# Minibinder substitutions against a bacterial nucleoside triphosphate pyrophosphatase

The target is a bacterial nucleoside triphosphate pyrophosphatase.

Target sequence: MDLVLASGSNARADMLTNAGVTFTICPADIDERAVEQNYLETGGAVEKLSALLAIEKAREVAKTYPDYLVIGSDQILECNGQKFDKAFDKEDAKDKLRFLKGKTHKLISGVAIVQNGEVLWQAQQEALLTMHDFDDEFLERYCAAAGDALTKSVGAYQLESAGIHLFEKIEGDYFTILGMPLLKLLKYLRDEQGLSL

Starting binder: MSEAEKKVKYRRIQQSKFMSLLYKVFKILLKRAGITKRISRDEEDEALSYLFGLAKEQQESKDELIEFFMSYKGKEEELADYLEELIKRR

Predicted starting complex, target first:
């Protein structure tokens, strides 16, 4: 089985490596923001964006690896119908966290398999994350602890680090939160593509 | 929906439109600089953050920055001229 991961994400690569899957890494060379903006401007549902981007990334890499099973993946953060991007600076990160506190937001992870230009399979999984209703004093302490996560991670947190202190409740699959619905992907590869360990 | 919730929703919509405009202007600036090589999403995010910071320095608040940019809707080349001048002053 010839597999390519169309992602430069260390977290996604680590998930596959730790699962004992053999694959090649080839990050997709697409203009993600242009795809996103065109999709949303034409009335596309925010909740479906990660599935679209997963497919587009896999299609692009499949041009280089046409005979391989190409894995595309993408993740978005959505709250109250709006997609959140990385913060521009610390002040913007605080504004985003003040919006998210006391609310449930979704991390929506999409995955797709493409071979020879054909989408063979796709899936989407979401996780629900509820932040406690922290005050500004807590927010200041969190920002001091979080460092670069404030601007380098969507939502201004990394769950595996100090970001865990933001949360009251987490509902969903751990791998979906980290960036890929791994259980669904492995099931497909076993059942339909003959993956064997 | 409360008046406070309507105000928050309005701000989020205006910020989304602002981001779309900032991205369009960024693409104009890349073209003017002769940069044809695609840049990564991370490099793009850093560049957009840099442009945001430059423009924010010229305004009293984030809300005023957004209003200033939105006044250039349909005039993206003129907004690019403005940002290009800010870059040259650094």
């Amino acid at each position: 089985m010839d597999l390519v991961l169309a992602s430069g994400s260390n977290a996604r690569a680590d998930m596959l490596t730790n699962a004992g899957v053999t694959f090649t890494i080839c990050p997709a060379d697409i203009d993600e923001r242009a795809v996103e903006q065109n999709y949303l401007e034409t009335g596309g549902a925010v909740e479906k964006l990660s599935a679209l981007l997963a497919i587009e990334k896999a299609r692009e890499v499949a041009k280089t690896y046409p005979d391989y099973l190409v894995i595309g993946s993408d993740q978005i953060l959505e709250c109250n119908g709006q997609k959140f991007d990385k913060a521009f600076d610390k002040e913007d990160a605080k504004d985003k966290l003040r919006f998210l506190k006391g609310k449930t937001h979704k991390l929506i992870s999409g995955v797709a398999i493409v071979q020879n230009g054909e989408v063979l399979w796709q899936a989407q999984q979401e996780a629900l994350l509820t932040m406690h209703d922290f005050d500004d004093e807590f927010l200041e302490r969190y920002c001091a602890a979080a460092g670069d996560a404030l601007t380098k991670s969507v939502g201004a947190y990394q769950l595996e680090s100090a970001g865990i202190h933001l949360f009251e409740k987490i509902e969903g699959d751990y791998f979906t939160i980290l960036g890929m619905p791994l259980l669904k992907l492995l099931k497909y590869l076993r059942d339909e593509q003959g993956l064997s360990l | 929906m409360s008046e406070a919730e309507k105000k928050v929703k309005y701000r989020r919509i205006q910020q989304s439109k602002f981001m779309s405009l900032l991205y369009k202007v960024f693409k104009i600036l890349l073209k003017r600089a002769g940069i044809t090589k695609r840049i990564s999403r991370d490099e793009e995010d850093e560049a957009l953050s840099y442009l945001f910071g430059l423009a924010k320095e010229q305004q009293e608040s984030k809300d005023e920055l957004i209003e200033f940019f939105m006044s250039y809707k349909g005039k993206e080349e003129e907004l690019a001229d403005y940002l290009e001048e800010l870059i040259k002053r650094r």

All structures and outcomes here are computed predictions, plausible but not confirmed by measurement.

## The surface around target F84, F88 and F99

The first candidate, F18I+F52Y, ranks far better than the starting binder. In the binder's first helix, F18 has no stable partner, whereas I18 reaches target F88. Position 52, in the second helix, touches that same ring as either phenylalanine or tyrosine. Binder Q15 also gains contact with target F88 and a hydrogen bond to target D92. A snugger enclosure of the ring may explain the gain, though neither substitution can be credited alone. Both carry forward in the running best.

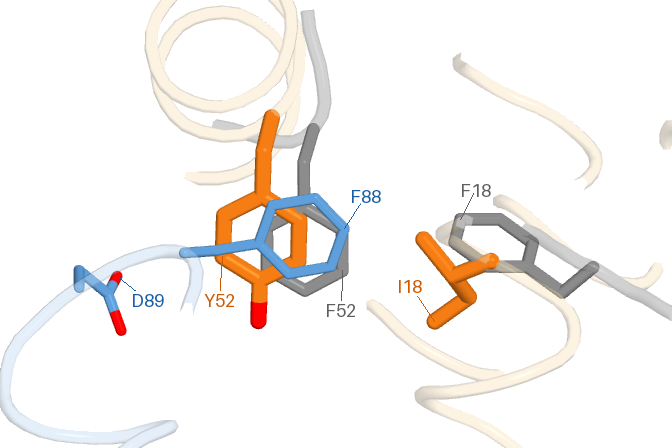
F18I+F52Y beside target F88 and D89, with old side chains in gray, new ones in orange and target residues in blue. Only one of the repeated predictions is pictured each time, with dashes for its possible hydrogen bonds; the description keeps to bonds found in a majority of the models.

Q15K+M19F+S49V is predicted to bind far more weakly than the running best. Binder K15 forms a salt bridge with target D92 and a hydrogen bond to the backbone of target K86, while F19 adds contact with target R33. Binder V49 still touches target F88 but lacks serine's hydrogen bond to its backbone. These contacts do not explain so large a drop, and none of the substitutions is kept.

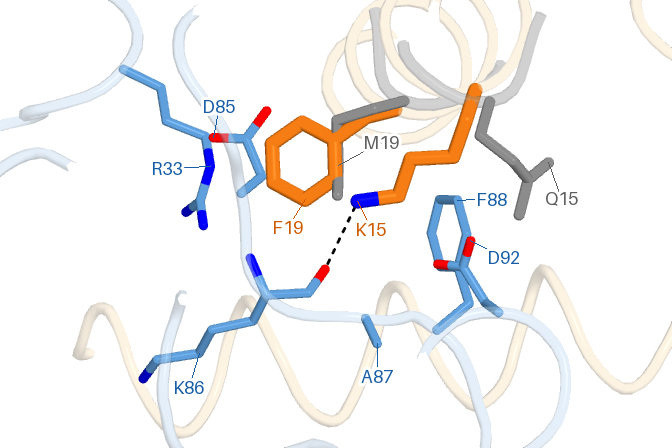
Q15K and M19F near target R33, D85, K86, F88 and D92.

R12L is predicted to boost binding and joins the running best. Binder R12 hydrogen-bonds to the backbone of target K83, but its positive charge lies close to target K96. Leucine gives up that bond while staying against target F84 and F99. Relief of charge repulsion, with the nonpolar contacts preserved, probably outweighs the loss.

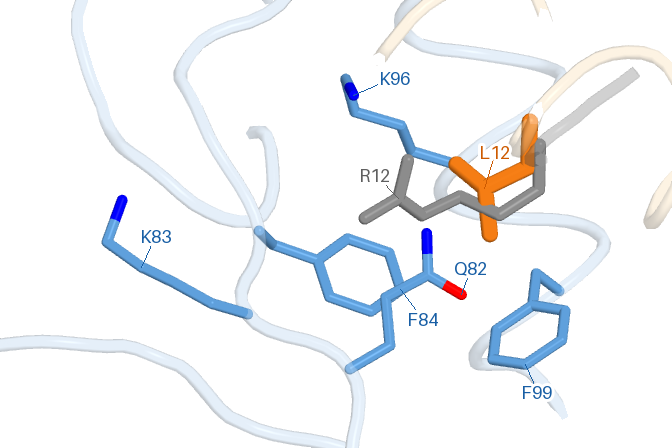
R12L among target K83, F84, K96 and F99.

L12E+R38E+R41H ranks worse and is dropped. Binder E12 pairs with target K96, but it loses target F99 and sits near the like-charged target D92. Replacing binder R38 and R41 removes their salt bridges to target D29, E32 and E36, and the binder shifts on the target. Either region could account for the decline.

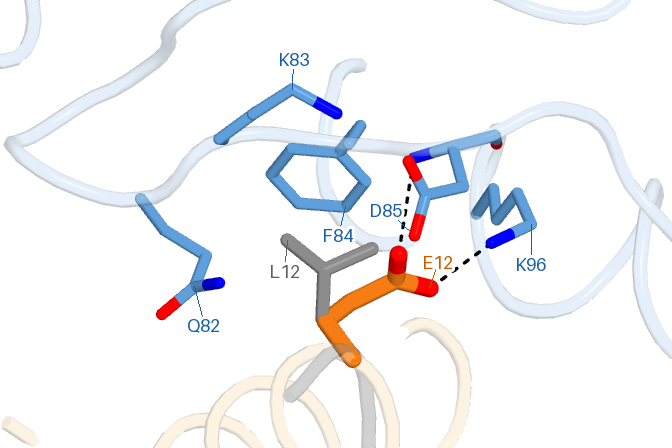
L12E near target Q82, F84, D85 and K96, with the old binder superimposed on the new pose.

## The target's F88 loop and the binder's periphery

R89K leaves the ranking about unchanged. This position in the binder's fourth helix makes no lasting contact with the target as either residue, so a swap that preserves charge plausibly matters little. The running best retains R89.

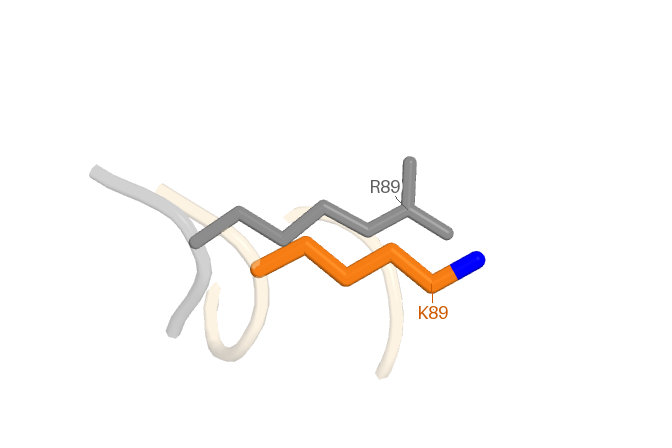
R89K, with no target residue near enough to draw.

For S49V alone, the predicted effect is neutral, and serine stays. In the binder's second helix, a hydrogen bond to the backbone of target F88 gives way to nonpolar contact with that residue, apparently an even trade. This suggests that the earlier drop with Q15K+M19F+S49V involves position 15 or 19, although the binder has since changed at position 12.

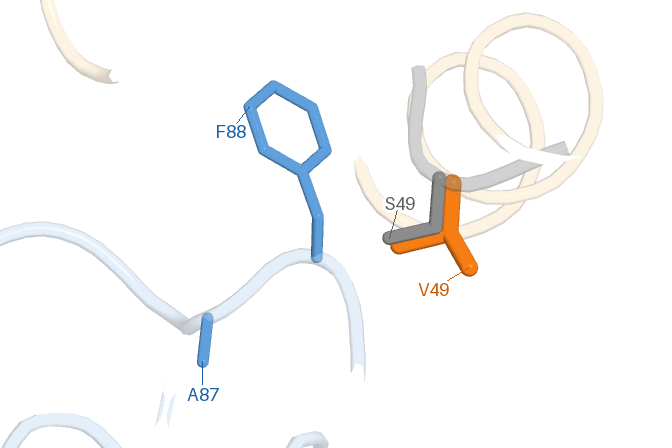
S49V next to target A87 and F88.

With S49Y, the candidate is expected to be a weaker binder and is set aside. Tyrosine also exchanges the backbone hydrogen bond for contact with target F88. Since valine loses that bond without penalty, the cause may instead be the difficulty of fitting a long, hydroxyl-tipped ring beside the loop.

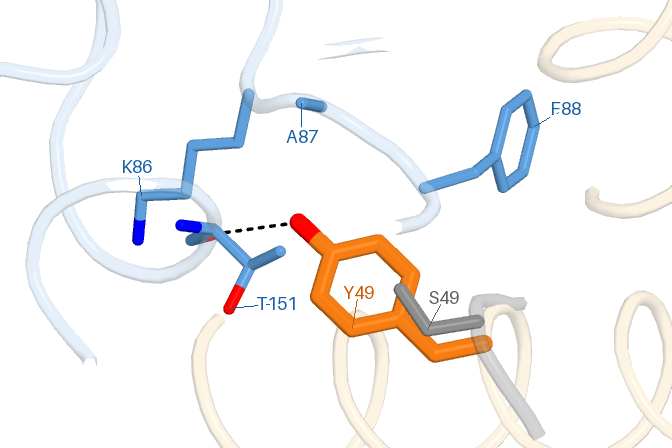
S49Y alongside target K86, A87, F88 and T151.

K9I+Y52F is predicted to diminish binding, so neither substitution is kept. Binder position 9 touches target F99 before and after, and position 52 likewise stays against target F88. The contacts offer no explanation, and the cost of losing the lysine's charge cannot be separated from that of losing the tyrosine's hydroxyl.

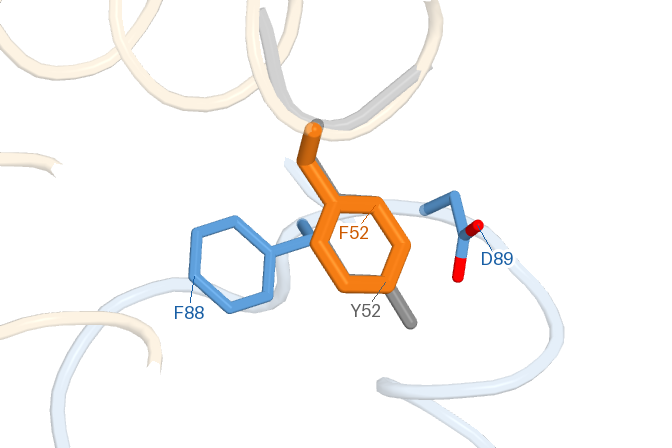
Y52F beside target F88 and D89.

K62N ranks about level with the running best and is not adopted. Binder K62, in the third helix, forms a salt bridge with target D95, while asparagine has no stable partner. The bridge appears dispensable, perhaps because binder L12 now touches D95, or because ion pairs exposed to water often contribute little.

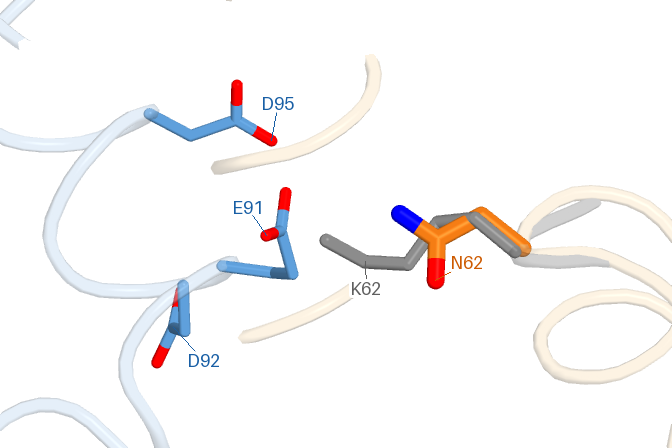
K62N near target E91, D92 and D95.

The predicted effect of L22F is strongly negative. Binder L22, in the first helix, rests against target F88, and phenylalanine loses that contact despite being larger. The rigid ring probably cannot fit where the branched leucine does, so shape seems to matter as well as hydrophobicity. Leucine stays.

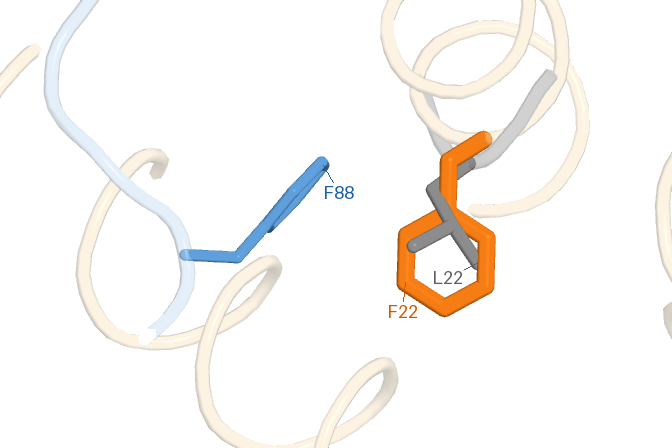
L22F and target F88.

## The acidic patch at target D29, E32 and E36, and the neighboring loop

R38K+R41G ranks far worse and is discarded. In the binder's loop, K38 still touches target D29 and hydrogen-bonds to the backbone of target P27, but the salt bridge to D29 is gone. Glycine at binder position 41 loses the bridges to target E32 and E36, and may also loosen the second helix. Binder K27 parts from target D31 as well. Broad loss of charge pairing is the likely cause, though each substitution's share is unknown.

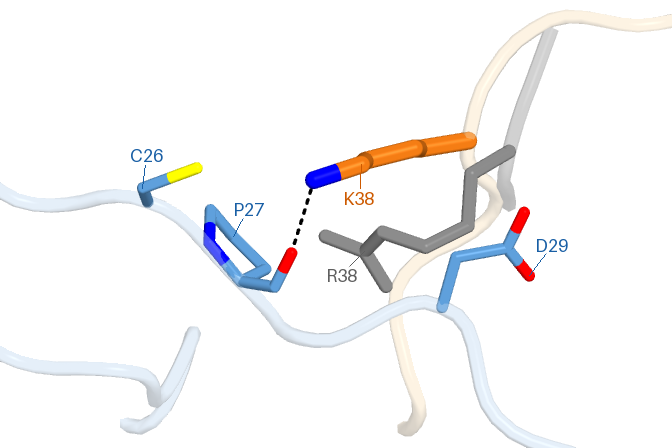
R38K near target C26, P27 and D29, with the old binder superimposed on the new pose.

S49F makes little difference to predicted binding and is not carried forward. Phenylalanine lacks serine's backbone hydrogen bond but lies along target K86, A87 and F88. Bulk alone therefore seems acceptable here, which points to tyrosine's hydroxyl as a possible reason for the S49Y result.

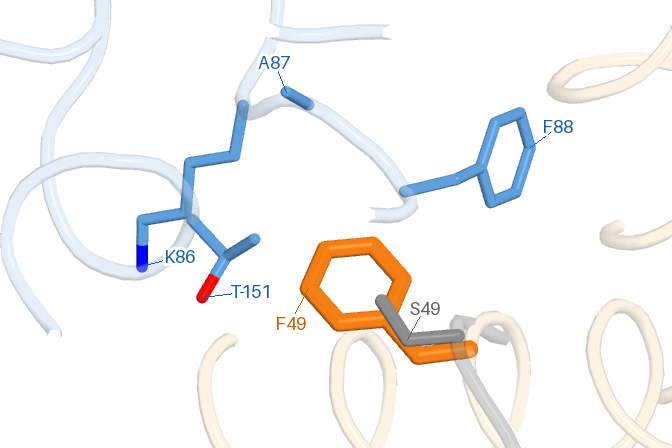
S49F alongside target K86, A87, F88 and T151.

R41K+Y52F is predicted to bind more weakly, leaving the running best as it is. Binder K41 keeps the positive charge near target R33 yet loses the salt bridges to target E32 and E36. Arginine's broad guanidinium group may span these acids in a way lysine cannot. Binder F52 still touches target F88, but Y52F also appears in an earlier lower-ranked candidate and may share responsibility.

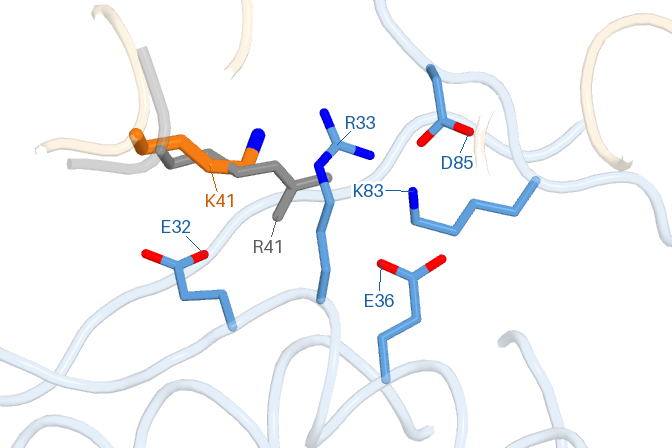
R41K among target E32, R33, E36, K83 and D85.

On its own, R41Y ranks worse and is not kept. Tyrosine maintains contact with target E32 and R33 but cannot form arginine's salt bridges to target E32 and E36. Filling the space is apparently no substitute for pairing the charges.

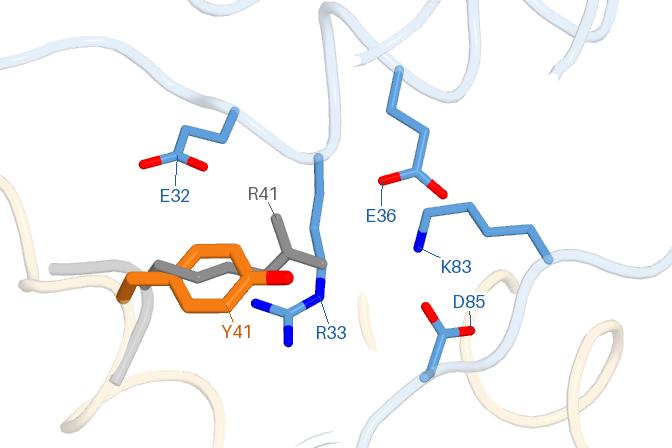
R41Y among target E32, R33, E36, K83 and D85.

R41W is expected to give a much weaker binder, so arginine remains. Tryptophan loses the same salt bridges and also the contact with target R33, touching only E32. Its bulky, largely nonpolar ring probably suits this charged patch even less than tyrosine does.

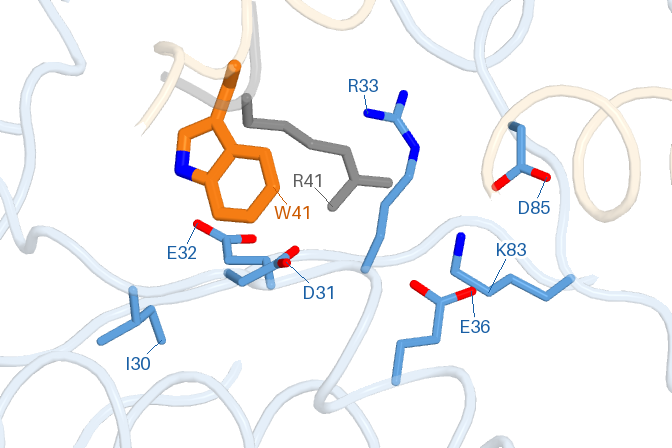
R41W near target D31, E32, R33, E36 and D85.

## The binder's first helix, from target F99 to R33

L12V+Q15N+M19K is predicted to bind more tightly and becomes the running best. Binder V12 keeps target F84 and F99 and adds contact with D95. Binder N15 stays against target F88 and D92, making a hydrogen bond to D92 that Q15 lacks in the preceding running best. Binder K19 preserves methionine's contacts with target D85 and F88 and hydrogen-bonds to the backbone of target K86, although it also meets the like-charged target R33. Adding polar bonds without losing nonpolar contact may explain the gain, but no single substitution is isolated.

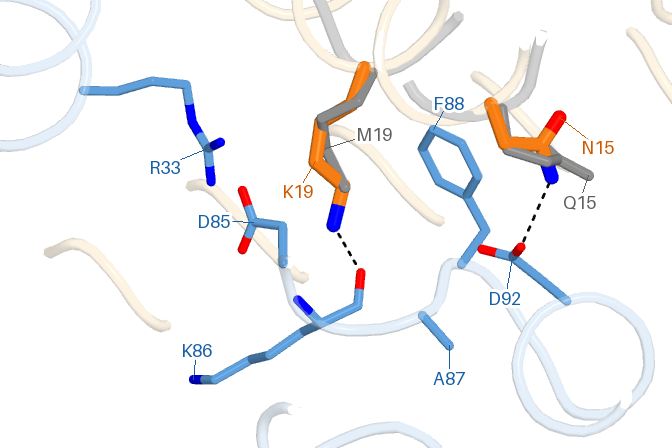
Q15N and M19K near target R33, D85, K86, F88 and D92.

## The interface as a whole

The best design overall carries R12V+Q15N+F18I+M19K+F52Y. It ranks far better than the start, and its interface is predicted with confidence.

Final binder: MSEAEKKVKYRVIQNSKIKSLLYKVFKILLKRAGITKRISRDEEDEALSYLYGLAKEQQESKDELIEFFMSYKGKEEELADYLEELIKRR

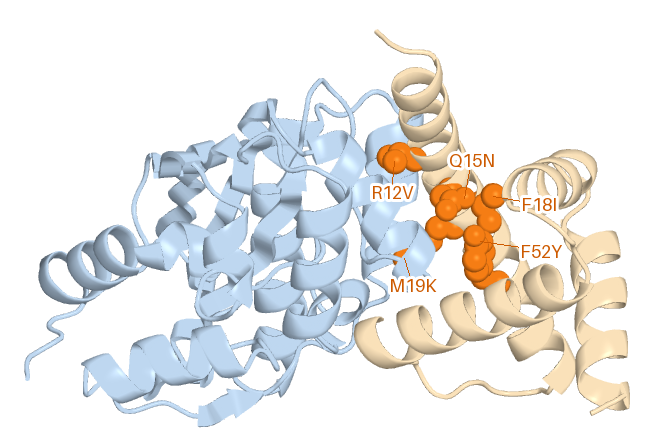
The final complex, with the target in pale blue, the binder in pale orange and side chains that differ from the start as orange spheres.

The predictions favor a close-fitting enclosure of target F88 by binder I18, L22 and Y52. Against target F84 and F99, they favor an aliphatic residue such as leucine or valine at binder position 12. Binder N15 and K19, favored in combination with V12, supply hydrogen bonds to target D92 and the K86 backbone. At the target's acidic patch, the preference is for arginine at binder position 41, facing E32 and E36, and probably at position 38, facing D29, although that position is never changed alone.

Binder positions 62 and 89 tolerate the substitutions tried, and position 49 accepts serine, valine or phenylalanine. The predictions argue against phenylalanine at 22, tyrosine at 49, a charged residue at 12, and replacements at 41 that give up its salt bridges.